# Exploring a nanobody's interface with vitamin B12-binding protein

The target was the vitamin B12-binding protein of Enterobacterales.

Target sequence: MDQLASFGIPIFYADAKNIDEIAQSLDALAQYSPHPEQAHQAAASLRQQVDELKTRYASNSPRPVLLQFGTQPLFTSSAATLQSQVLSLCGAENIFADSPVPWPQVSREQVLVRKPQAIVISGNAQQIANVKAFWGPQLDVPVIALEEDWFNRAGPRIMLAAQSLCGQLAEIH

Starting nanobody, numbered sequentially rather than by an antibody scheme: QVQLVESGGGLVQAGGSLRLSCAASGFTISRYVIYWYRQAPGKEREWVAAIISFIDGTEYADSVKGRFTISRDNAKNTVYLQMNSLKPEDTAVYYCYVQVDGEYWGQGTQVTVSA

Predicted complex (target, then binder):
Amino acid sequence: MDQLASFGIPIFYADAKNIDEIAQSLDALAQYSPHPEQAHQAAASLRQQVDELKTRYASNSPRPVLLQFGTQPLFTSSAATLQSQVLSLCGAENIFADSPVPWPQVSREQVLVRKPQAIVISGNAQQIANVKAFWGPQLDVPVIALEEDWFNRAGPRIMLAAQSLCGQLAEIH
Amino acid sequence: QVQLVESGGGLVQAGGSLRLSCAASGFTISRYVIYWYRQAPGKEREWVAAIISFIDGTEYADSVKGRFTISRDNAKNTVYLQMNSLKPEDTAVYYCYVQVDGEYWGQGTQVTVSA
Repeated sequence: MDQLASFGIPIFYADAKNIDEIAQSLDALAQYSPHPEQAHQAAASLRQQVDELKTRYASNSPRPVLLQFGTQPLFTSSAATLQSQVLSLCGAENIFADSPVPWPQVSREQVLVRKPQAIVISGNAQQIANVKAFWGPQLDVPVIALEEDWFNRAGPRIMLAAQSLCGQLAEIH
Repeated sequence: QVQLVESGGGLVQAGGSLRLSCAASGFTISRYVIYWYRQAPGKEREWVAAIISFIDGTEYADSVKGRFTISRDNAKNTVYLQMNSLKPEDTAVYYCYVQVDGEYWGQGTQVTVSA
């Protein structure tokens, strides 16, 4: 198990709602580590990466984006989720940020009315193809796939997903 | 027909435990996000916990973290809420909730925590 995996034990981050809470969890792990300074350095590095992404990808006109989980049923997330915060680091706007529940099921019609300019999923090339087929000609926008182990789980590897997403969104222009 | 039926509520002293059940029919719980909400007298309904299959995880409101555990038994099509270290402020009617083709609520189960 690599060092990131030892800091990424899921139970310790299970209820993190934002990246700062992940950094706080890393700082808290220091008391259980034979090398406490490594946990504190990881937390500081994570906070620095957040600041760097926000600075690099800030936008006065955030790109509307759909976070898509599945197809039948189709789920998305609200502003209350870690995944939605990742979009915000990249100068993107979650089209369902205002949902009263964290993980709403949405219809195709609800998505189309909100006119997303990109779709973000977790998965691989096959899942991109499935999502493009699901939407067909009704929604023909870029589909960005993020590594499931980085994006779907609270933990420091969320920053790998954020860096990948920000880079890919910046290339859509 | 989508239906949710809660059970397991009751009266318990502060510091005690209860386990709530939400029996579901008309849909397969493993394909949906299942929520627990609660509503105290005179207050608005508030979210408590969620179990989310596609991120293989659970989420909790700050007020219950570390004390409540949500789980599911797919074979019984049932979701559970294990409530430990109960406080008087946990007194409420507890509801399970799912969004399938619309919003569905159970009838609720009363939890009363005495000082």

All structures and binding effects described here were computed, not measured.

## Variant 1

In the binder's CDR2 loop, Ile52 was changed to Pro and Gly57 to Tyr. Neither original residue had assignable contacts, because the starting design could not be placed reliably on the target.

When these substitutions were introduced, the predicted complex was far tighter, and this variant became the current lead. Pro52 rested against target Trp103. Tyr57 packed against target Leu82, Trp103, Arg153 and Ala154, and hydrogen-bonded to Gln83 and the Leu82 backbone. Filling the space left by glycine and stiffening the loop may both have helped.

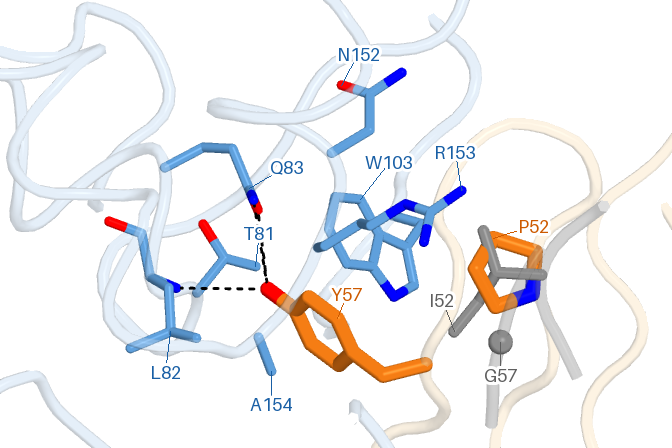
Gly57 to Tyr and Ile52 to Pro, with old side chains in gray, new ones in orange, and target residues including Gln83, Trp103 and Arg153 in blue. Dashes in these pictures mark polar contacts in a single prediction; a bond that most other predictions lack is treated as absent in the text.

## Variant 2

This variant combined Ile55 to Leu, Tyr57 to Val and Thr58 to Ile in CDR2. Ile55 had touched target Phe69, Gln83, Trp103 and Asn152, Tyr57 had made the contacts just described, and Thr58 had only grazed target Ala14.

The combination was predicted to enhance affinity and became the current lead. Leu55 kept the same partners, while Val57 retained target Trp103, Arg153 and Ala154 without tyrosine's hydrogen bonds. Ile58 formed a main-chain hydrogen bond with target Ala14. Binder Tyr60 gained contact with target Asp15, although binder Phe54 lost a backbone hydrogen bond to Asn152. The new backbone pairing may have helped, but no substitution was tested separately.

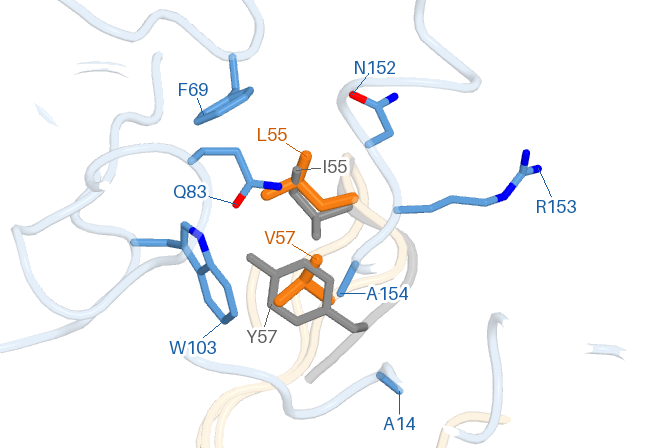
Tyr57 to Val and Ile55 to Leu, with target Ala14, Phe69, Trp103 and Arg153.

## Variant 3

Val33 to Leu in CDR1 was paired with Phe54 to Met in CDR2. Both original residues had lain against target Phe75 and Trp103, and Phe54 had also reached Phe69.

The variant's predicted engagement with the target faded sharply, and the current lead was kept. No dependable binding pose emerged. A longer side chain at position 33 may have crowded the target's aromatic cluster, or flexible methionine may have replaced a flat ring poorly.

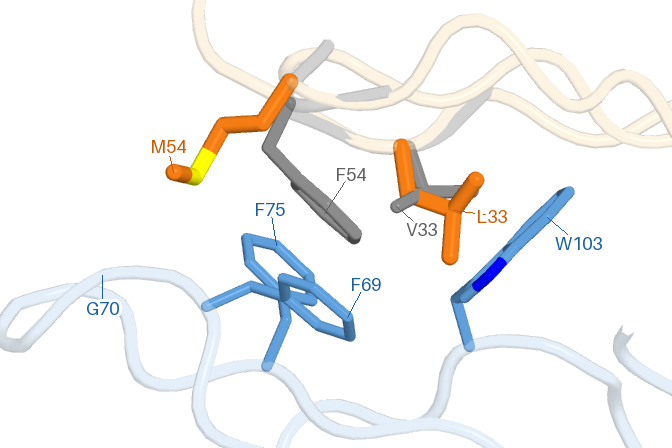
Phe54 to Met and Val33 to Leu, overlaid on the earlier pose beside target Phe69, Phe75 and Trp103.

## Variant 4

Tyr32 to His and Tyr35 to Arg in CDR1 accompanied Leu55 to Phe in CDR2. Tyr32 had touched target Pro73, while Tyr35 had contacted Val101 and Pro102 and hydrogen-bonded to the Trp103 backbone. Leu55 had sat among target Phe69, Gln83, Trp103 and Asn152.

Following these substitutions, computed binding was greatly reduced, and they were dropped. The nanobody adopted a different pose, with His32 hydrogen-bonded to target Glu171, Arg35 salt-bridged to target Glu147, and Phe55 against target Gln48, Gln49 and Glu52. The move suggested that the original site accommodated the added charge or bulk poorly.

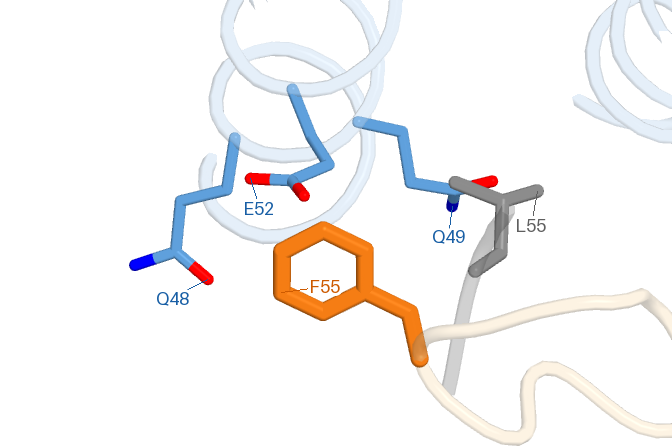
Leu55 to Phe, with the earlier binder overlaid on the variant's pose beside target Gln48, Gln49 and Glu52.

## Variant 5

Leu55 to Trp was tested alone, enlarging the CDR2 side chain that had nestled among target Phe69, Gln83, Trp103 and Asn152.

With tryptophan in place, the modelled complex was much weaker, so leucine stayed. Trp55 reached target Leu82 and hydrogen-bonded to Gln83, but no longer touched Phe69. Binder Val57 also lost contact with target Arg153, and binder Tyr60 lost a backbone hydrogen bond to Lys17. The large ring probably displaced its neighbors, costing more than its new contacts returned.

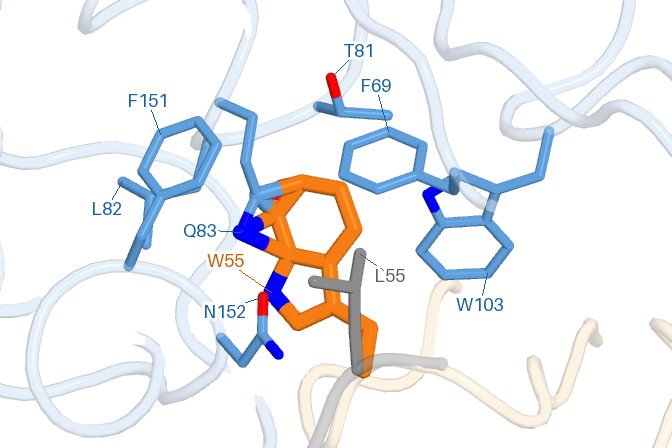
Leu55 to Trp, with target Phe69, Leu82, Gln83, Trp103 and Asn152.

## Variant 6

Arg31 to Leu in CDR1 was combined with Phe54 to Ile in CDR2. Arg31 had hydrogen-bonded to the backbone of target Gln72, and Phe54 had met target Phe69, Phe75 and Trp103.

The prediction classed this pair as strongly affinity-lowering, and it was not retained. The binder could not be positioned with confidence. Leucine's side chain cannot donate a hydrogen bond and isoleucine lacks an aromatic face, so either loss could have mattered.

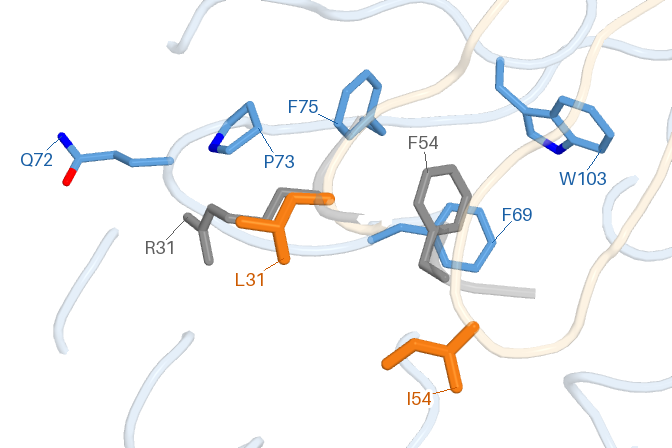
Phe54 to Ile and Arg31 to Leu, overlaid on the earlier pose beside target Phe69, Gln72, Phe75 and Trp103.

## Variant 7

Leu55 to Gln put a polar amide at the CDR2 position that had contacted target Phe69, Gln83, Trp103 and Asn152.

Engagement with the target was expected to fall steeply, leaving the current lead unchanged. Gln55 touched only target Asn152, and binder Ile58 lost its backbone pairing with Ala14. Together with the tryptophan result, this suggested that the site preferred a medium-sized, nonpolar side chain.

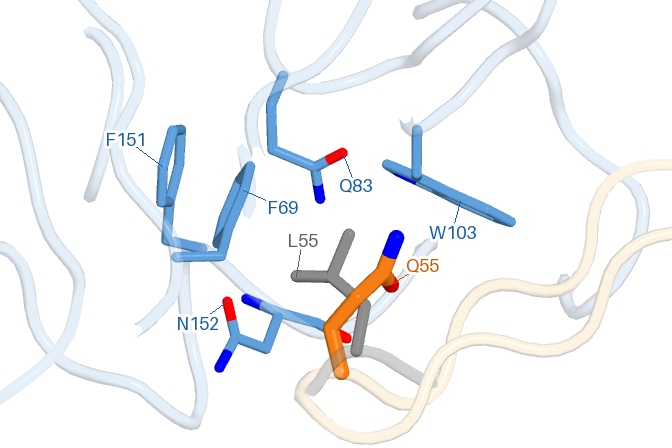
Leu55 to Gln, with target Phe69, Gln83, Trp103 and Asn152.

## Variant 8

Pro52 to Gln altered a CDR2 residue that had leaned on target Trp103.

Following this substitution, predicted binding was greatly reduced, and proline was kept. There was no reliable pose from which to read new contacts. A polar amide may have been a poor neighbor for the target's tryptophan ring.

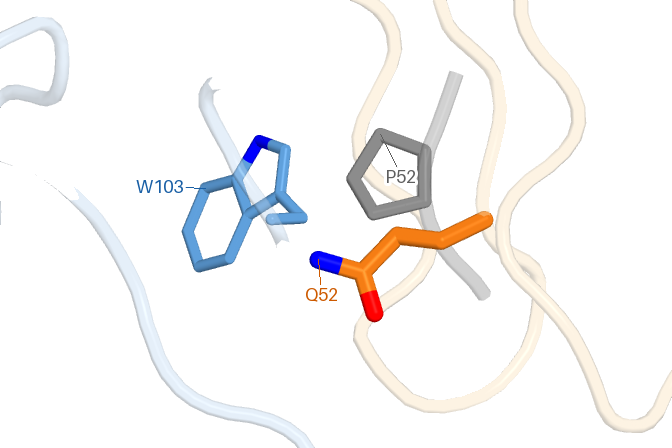
Pro52 to Gln, with target Trp103.

## Variant 9

Tyr35 to Pro in CDR1 was joined by Phe54 to Asn in CDR2. Tyr35 had engaged the target loop from Val101 to Trp103, and Phe54 had contacted target Phe69, Phe75 and Trp103.

When both were introduced, the computed complex was far weaker, and neither was carried forward. The binder's placement became uncertain. Losing the aromatic rings probably removed useful packing, and proline may also have distorted the binder's backbone.

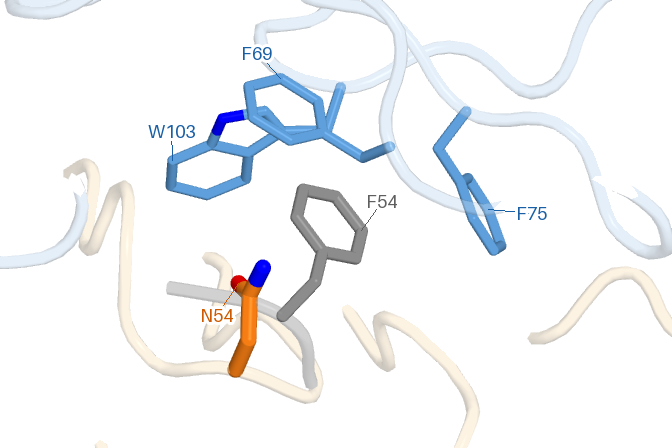
Phe54 to Asn, overlaid on the earlier pose beside target Phe69, Phe75 and Trp103.

## Variant 10

Phe54 to Leu and Asp56 to Thr were made in CDR2. Phe54 had occupied the target's aromatic cluster. Asp56 had lain against target Arg153, forming a salt bridge, and paired its backbone with that of target Asn152.

This variant was predicted to lower affinity substantially and was set aside. It yielded no trustworthy pose. Leucine preserved hydrophobicity without the ring's shape, while threonine removed the charge that complemented target Arg153, so either could have been responsible.

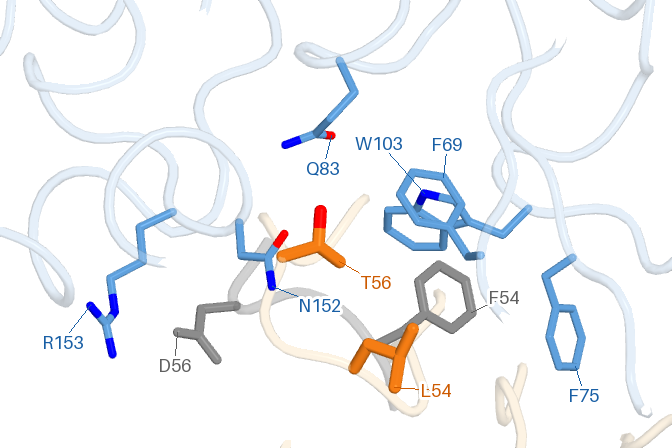
Phe54 to Leu and Asp56 to Thr, overlaid on the earlier pose beside target Phe69, Phe75, Trp103 and Arg153.

## Variant 11

The same CDR2 positions received Phe54 to Asn and Asp56 to Gln. Neutral amides thus replaced both the ring facing the target's aromatic cluster and the acid paired with target Arg153.

The variant's modelled engagement faded markedly, and the current lead stood. Again, no pose could be assigned confidently. Amides probably reproduced neither the nonpolar packing nor the charge pairing, though the two effects could not be separated.

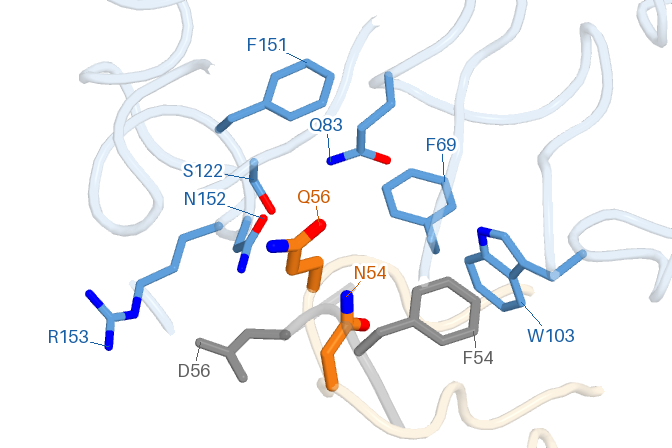
Asp56 to Gln and Phe54 to Asn, overlaid on the earlier pose beside target Phe69, Trp103, Asn152 and Arg153.

## Variant 12

Pro52 to Ile restored the starting residue at a CDR2 position that had touched target Trp103.

Following this reversion, predicted binding was essentially unaltered, and the current lead kept proline. Ile52 also contacted Trp103, while gains and losses elsewhere appeared to balance. Binder Trp47, for example, gave up target Pro102 and gained Lys17. Because isoleucine was tolerated and glutamine was not, nonpolar character seemed more important here than proline's rigidity. This also hinted that position 57 had driven the gain in Variant 1, although the surrounding sequence had since changed.

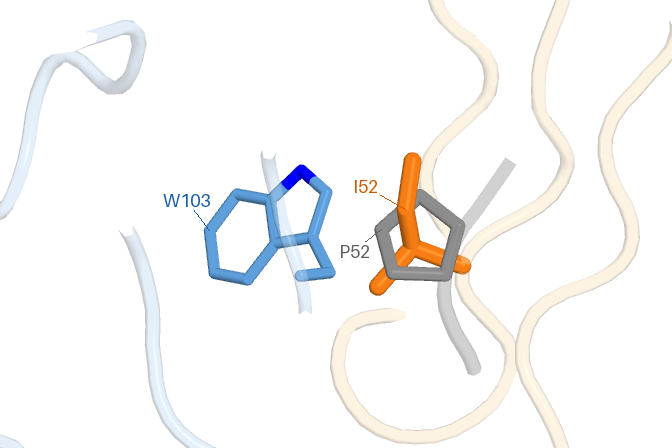
Pro52 to Ile, with target Trp103.

## Variant 13

Glu59 to Leu removed a negative charge from a CDR2 position that had rested against target Pro102 and Trp103.

When leucine was introduced, the predicted complex was tighter, and this variant became the current lead. Leu59 kept those contacts and added target Lys17. In CDR3, binder Gln99 and Asp101 gained hydrogen bonds with target Gln105. Against that, binder Trp47 and Tyr60 lost hydrogen bonds, and binder Asp62 approached the similarly charged target Glu21. Leucine probably suited the nonpolar rings and lysine's hydrocarbon stem better than a carboxylate did.

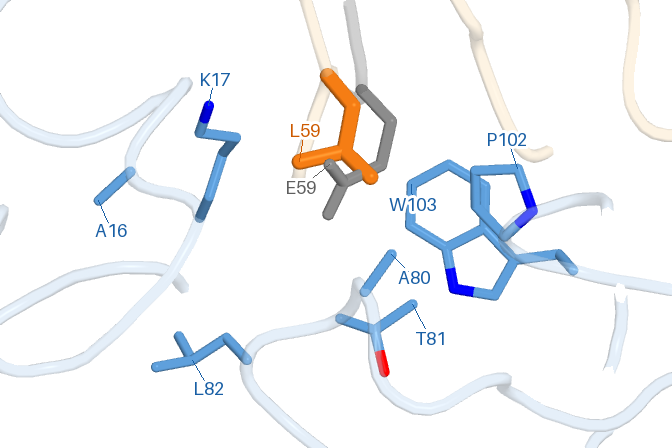
Glu59 to Leu, with target Lys17, Pro102 and Trp103.

## Variant 14

Arg31 to Ala in CDR1 was paired with Asp56 to Pro in CDR2. Arg31 had bonded to the backbone of target Gln72, while Asp56 had held target Asn152 through its backbone and Arg153 through its charge.

The pair was computed to be strongly affinity-lowering and was discarded. Ala31 merely brushed target Pro73 and Phe75, and Pro56 touched Asn152 without the former hydrogen bond or salt bridge. Binder Ala50 and Val57 lost contact with target Trp103, as did Leu55 with target Gln83. Proline, lacking both a charge and a backbone NH, may have unsettled CDR2, although the loss of arginine could also have contributed.

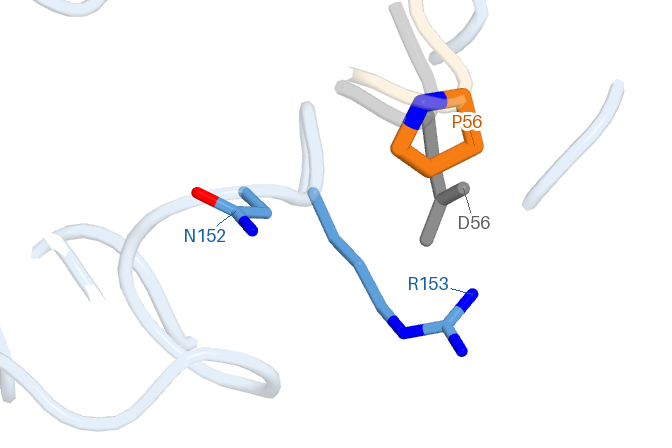
Asp56 to Pro, with target Asn152 and Arg153.

## Variant 15

Arg31 to Lys in CDR1 accompanied Leu59 to Glu in CDR2. Arg31 had reached the backbone of target Gln72, and Leu59 had contacted target Lys17, Pro102 and Trp103.

Predicted engagement dropped sharply, so the current lead was retained. Lys31 only skimmed target Pro73 and Phe75, Glu59 no longer touched Lys17, and the CDR3 hydrogen bonds gained in Variant 13 disappeared. The decline exceeded the earlier benefit of Leu59, suggesting that positive charge alone did not replace arginine at position 31.

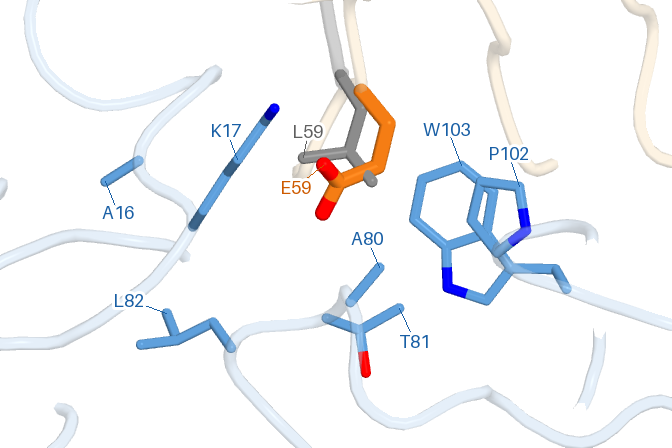
Leu59 to Glu, with target Lys17, Pro102 and Trp103.

## Variant 16

Tyr35 to Phe in CDR1 was combined with Gln99 to Pro in CDR3. Tyr35 had touched target Val101 and Pro102 and hydrogen-bonded to the Trp103 backbone, while Gln99 had bonded to the backbone of target Gln105.

Following these substitutions, modelled binding was greatly reduced, and neither was adopted. No convincing pose remained. Each removed a side-chain hydrogen-bond donor facing the same target loop, which may explain the result, and proline could also have reshaped CDR3.

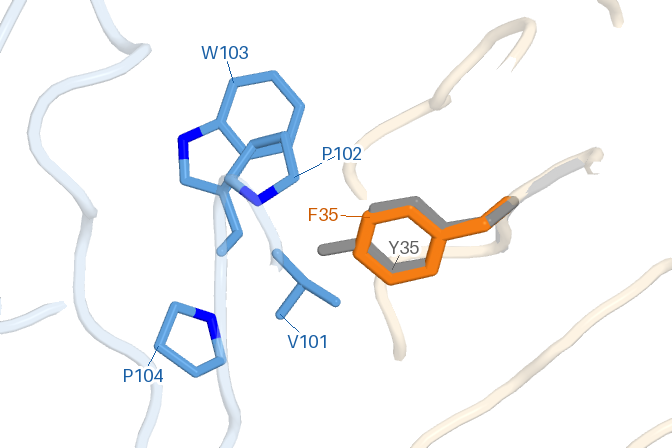
Tyr35 to Phe, overlaid on the earlier pose beside target Val101, Pro102, Trp103 and Pro104.

## The final design and what the target favored

Variant 13 was the best design overall, with far stronger predicted binding than the start and a confidently modelled interface. It carried Ile52 to Pro, Ile55 to Leu, Gly57 to Val, Thr58 to Ile and Glu59 to Leu, all in CDR2.

Final sequence: QVQLVESGGGLVQAGGSLRLSCAASGFTISRYVIYWYRQAPGKEREWVAAIPSFLDVILYADSVKGRFTISRDNAKNTVYLQMNSLKPEDTAVYYCYVQVDGEYWGQGTQVTVSA

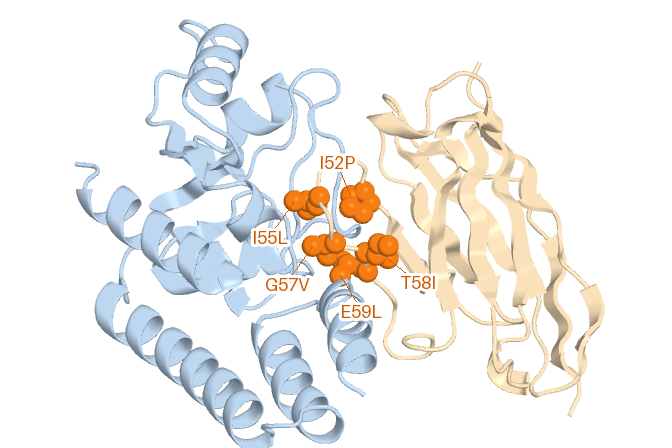
The whole final complex, with the target in pale blue, the binder in pale orange, and side chains that differ from the start as orange spheres.

The predictions favored a binder that surrounded target Trp103 with nonpolar side chains, here Val33, Ala50, Pro52, Phe54, Leu55, Val57 and Leu59. Single substitutions gave the clearest guidance: proline or isoleucine over glutamine at 52, leucine over tryptophan or glutamine at 55, and leucine over glutamate at 59. An aromatic ring at 54, facing target Phe69 and Phe75, also appeared preferred, although it was never replaced alone.

Around that core, the favored design made specific polar contacts. Binder Asp56 paired with target Arg153, and the main chain at 56 and 58 bonded to target Asn152 and Ala14. Binder Arg31, Tyr35 and Gln99 hydrogen-bonded to the target backbone at Gln72, Trp103 and Gln105, respectively, though their importance was inferred only from combined substitutions. Overall, the predictions favored preserving these contacts and avoiding polar or oversized side chains in the core, as well as prolines in place of hydrogen-bonding residues.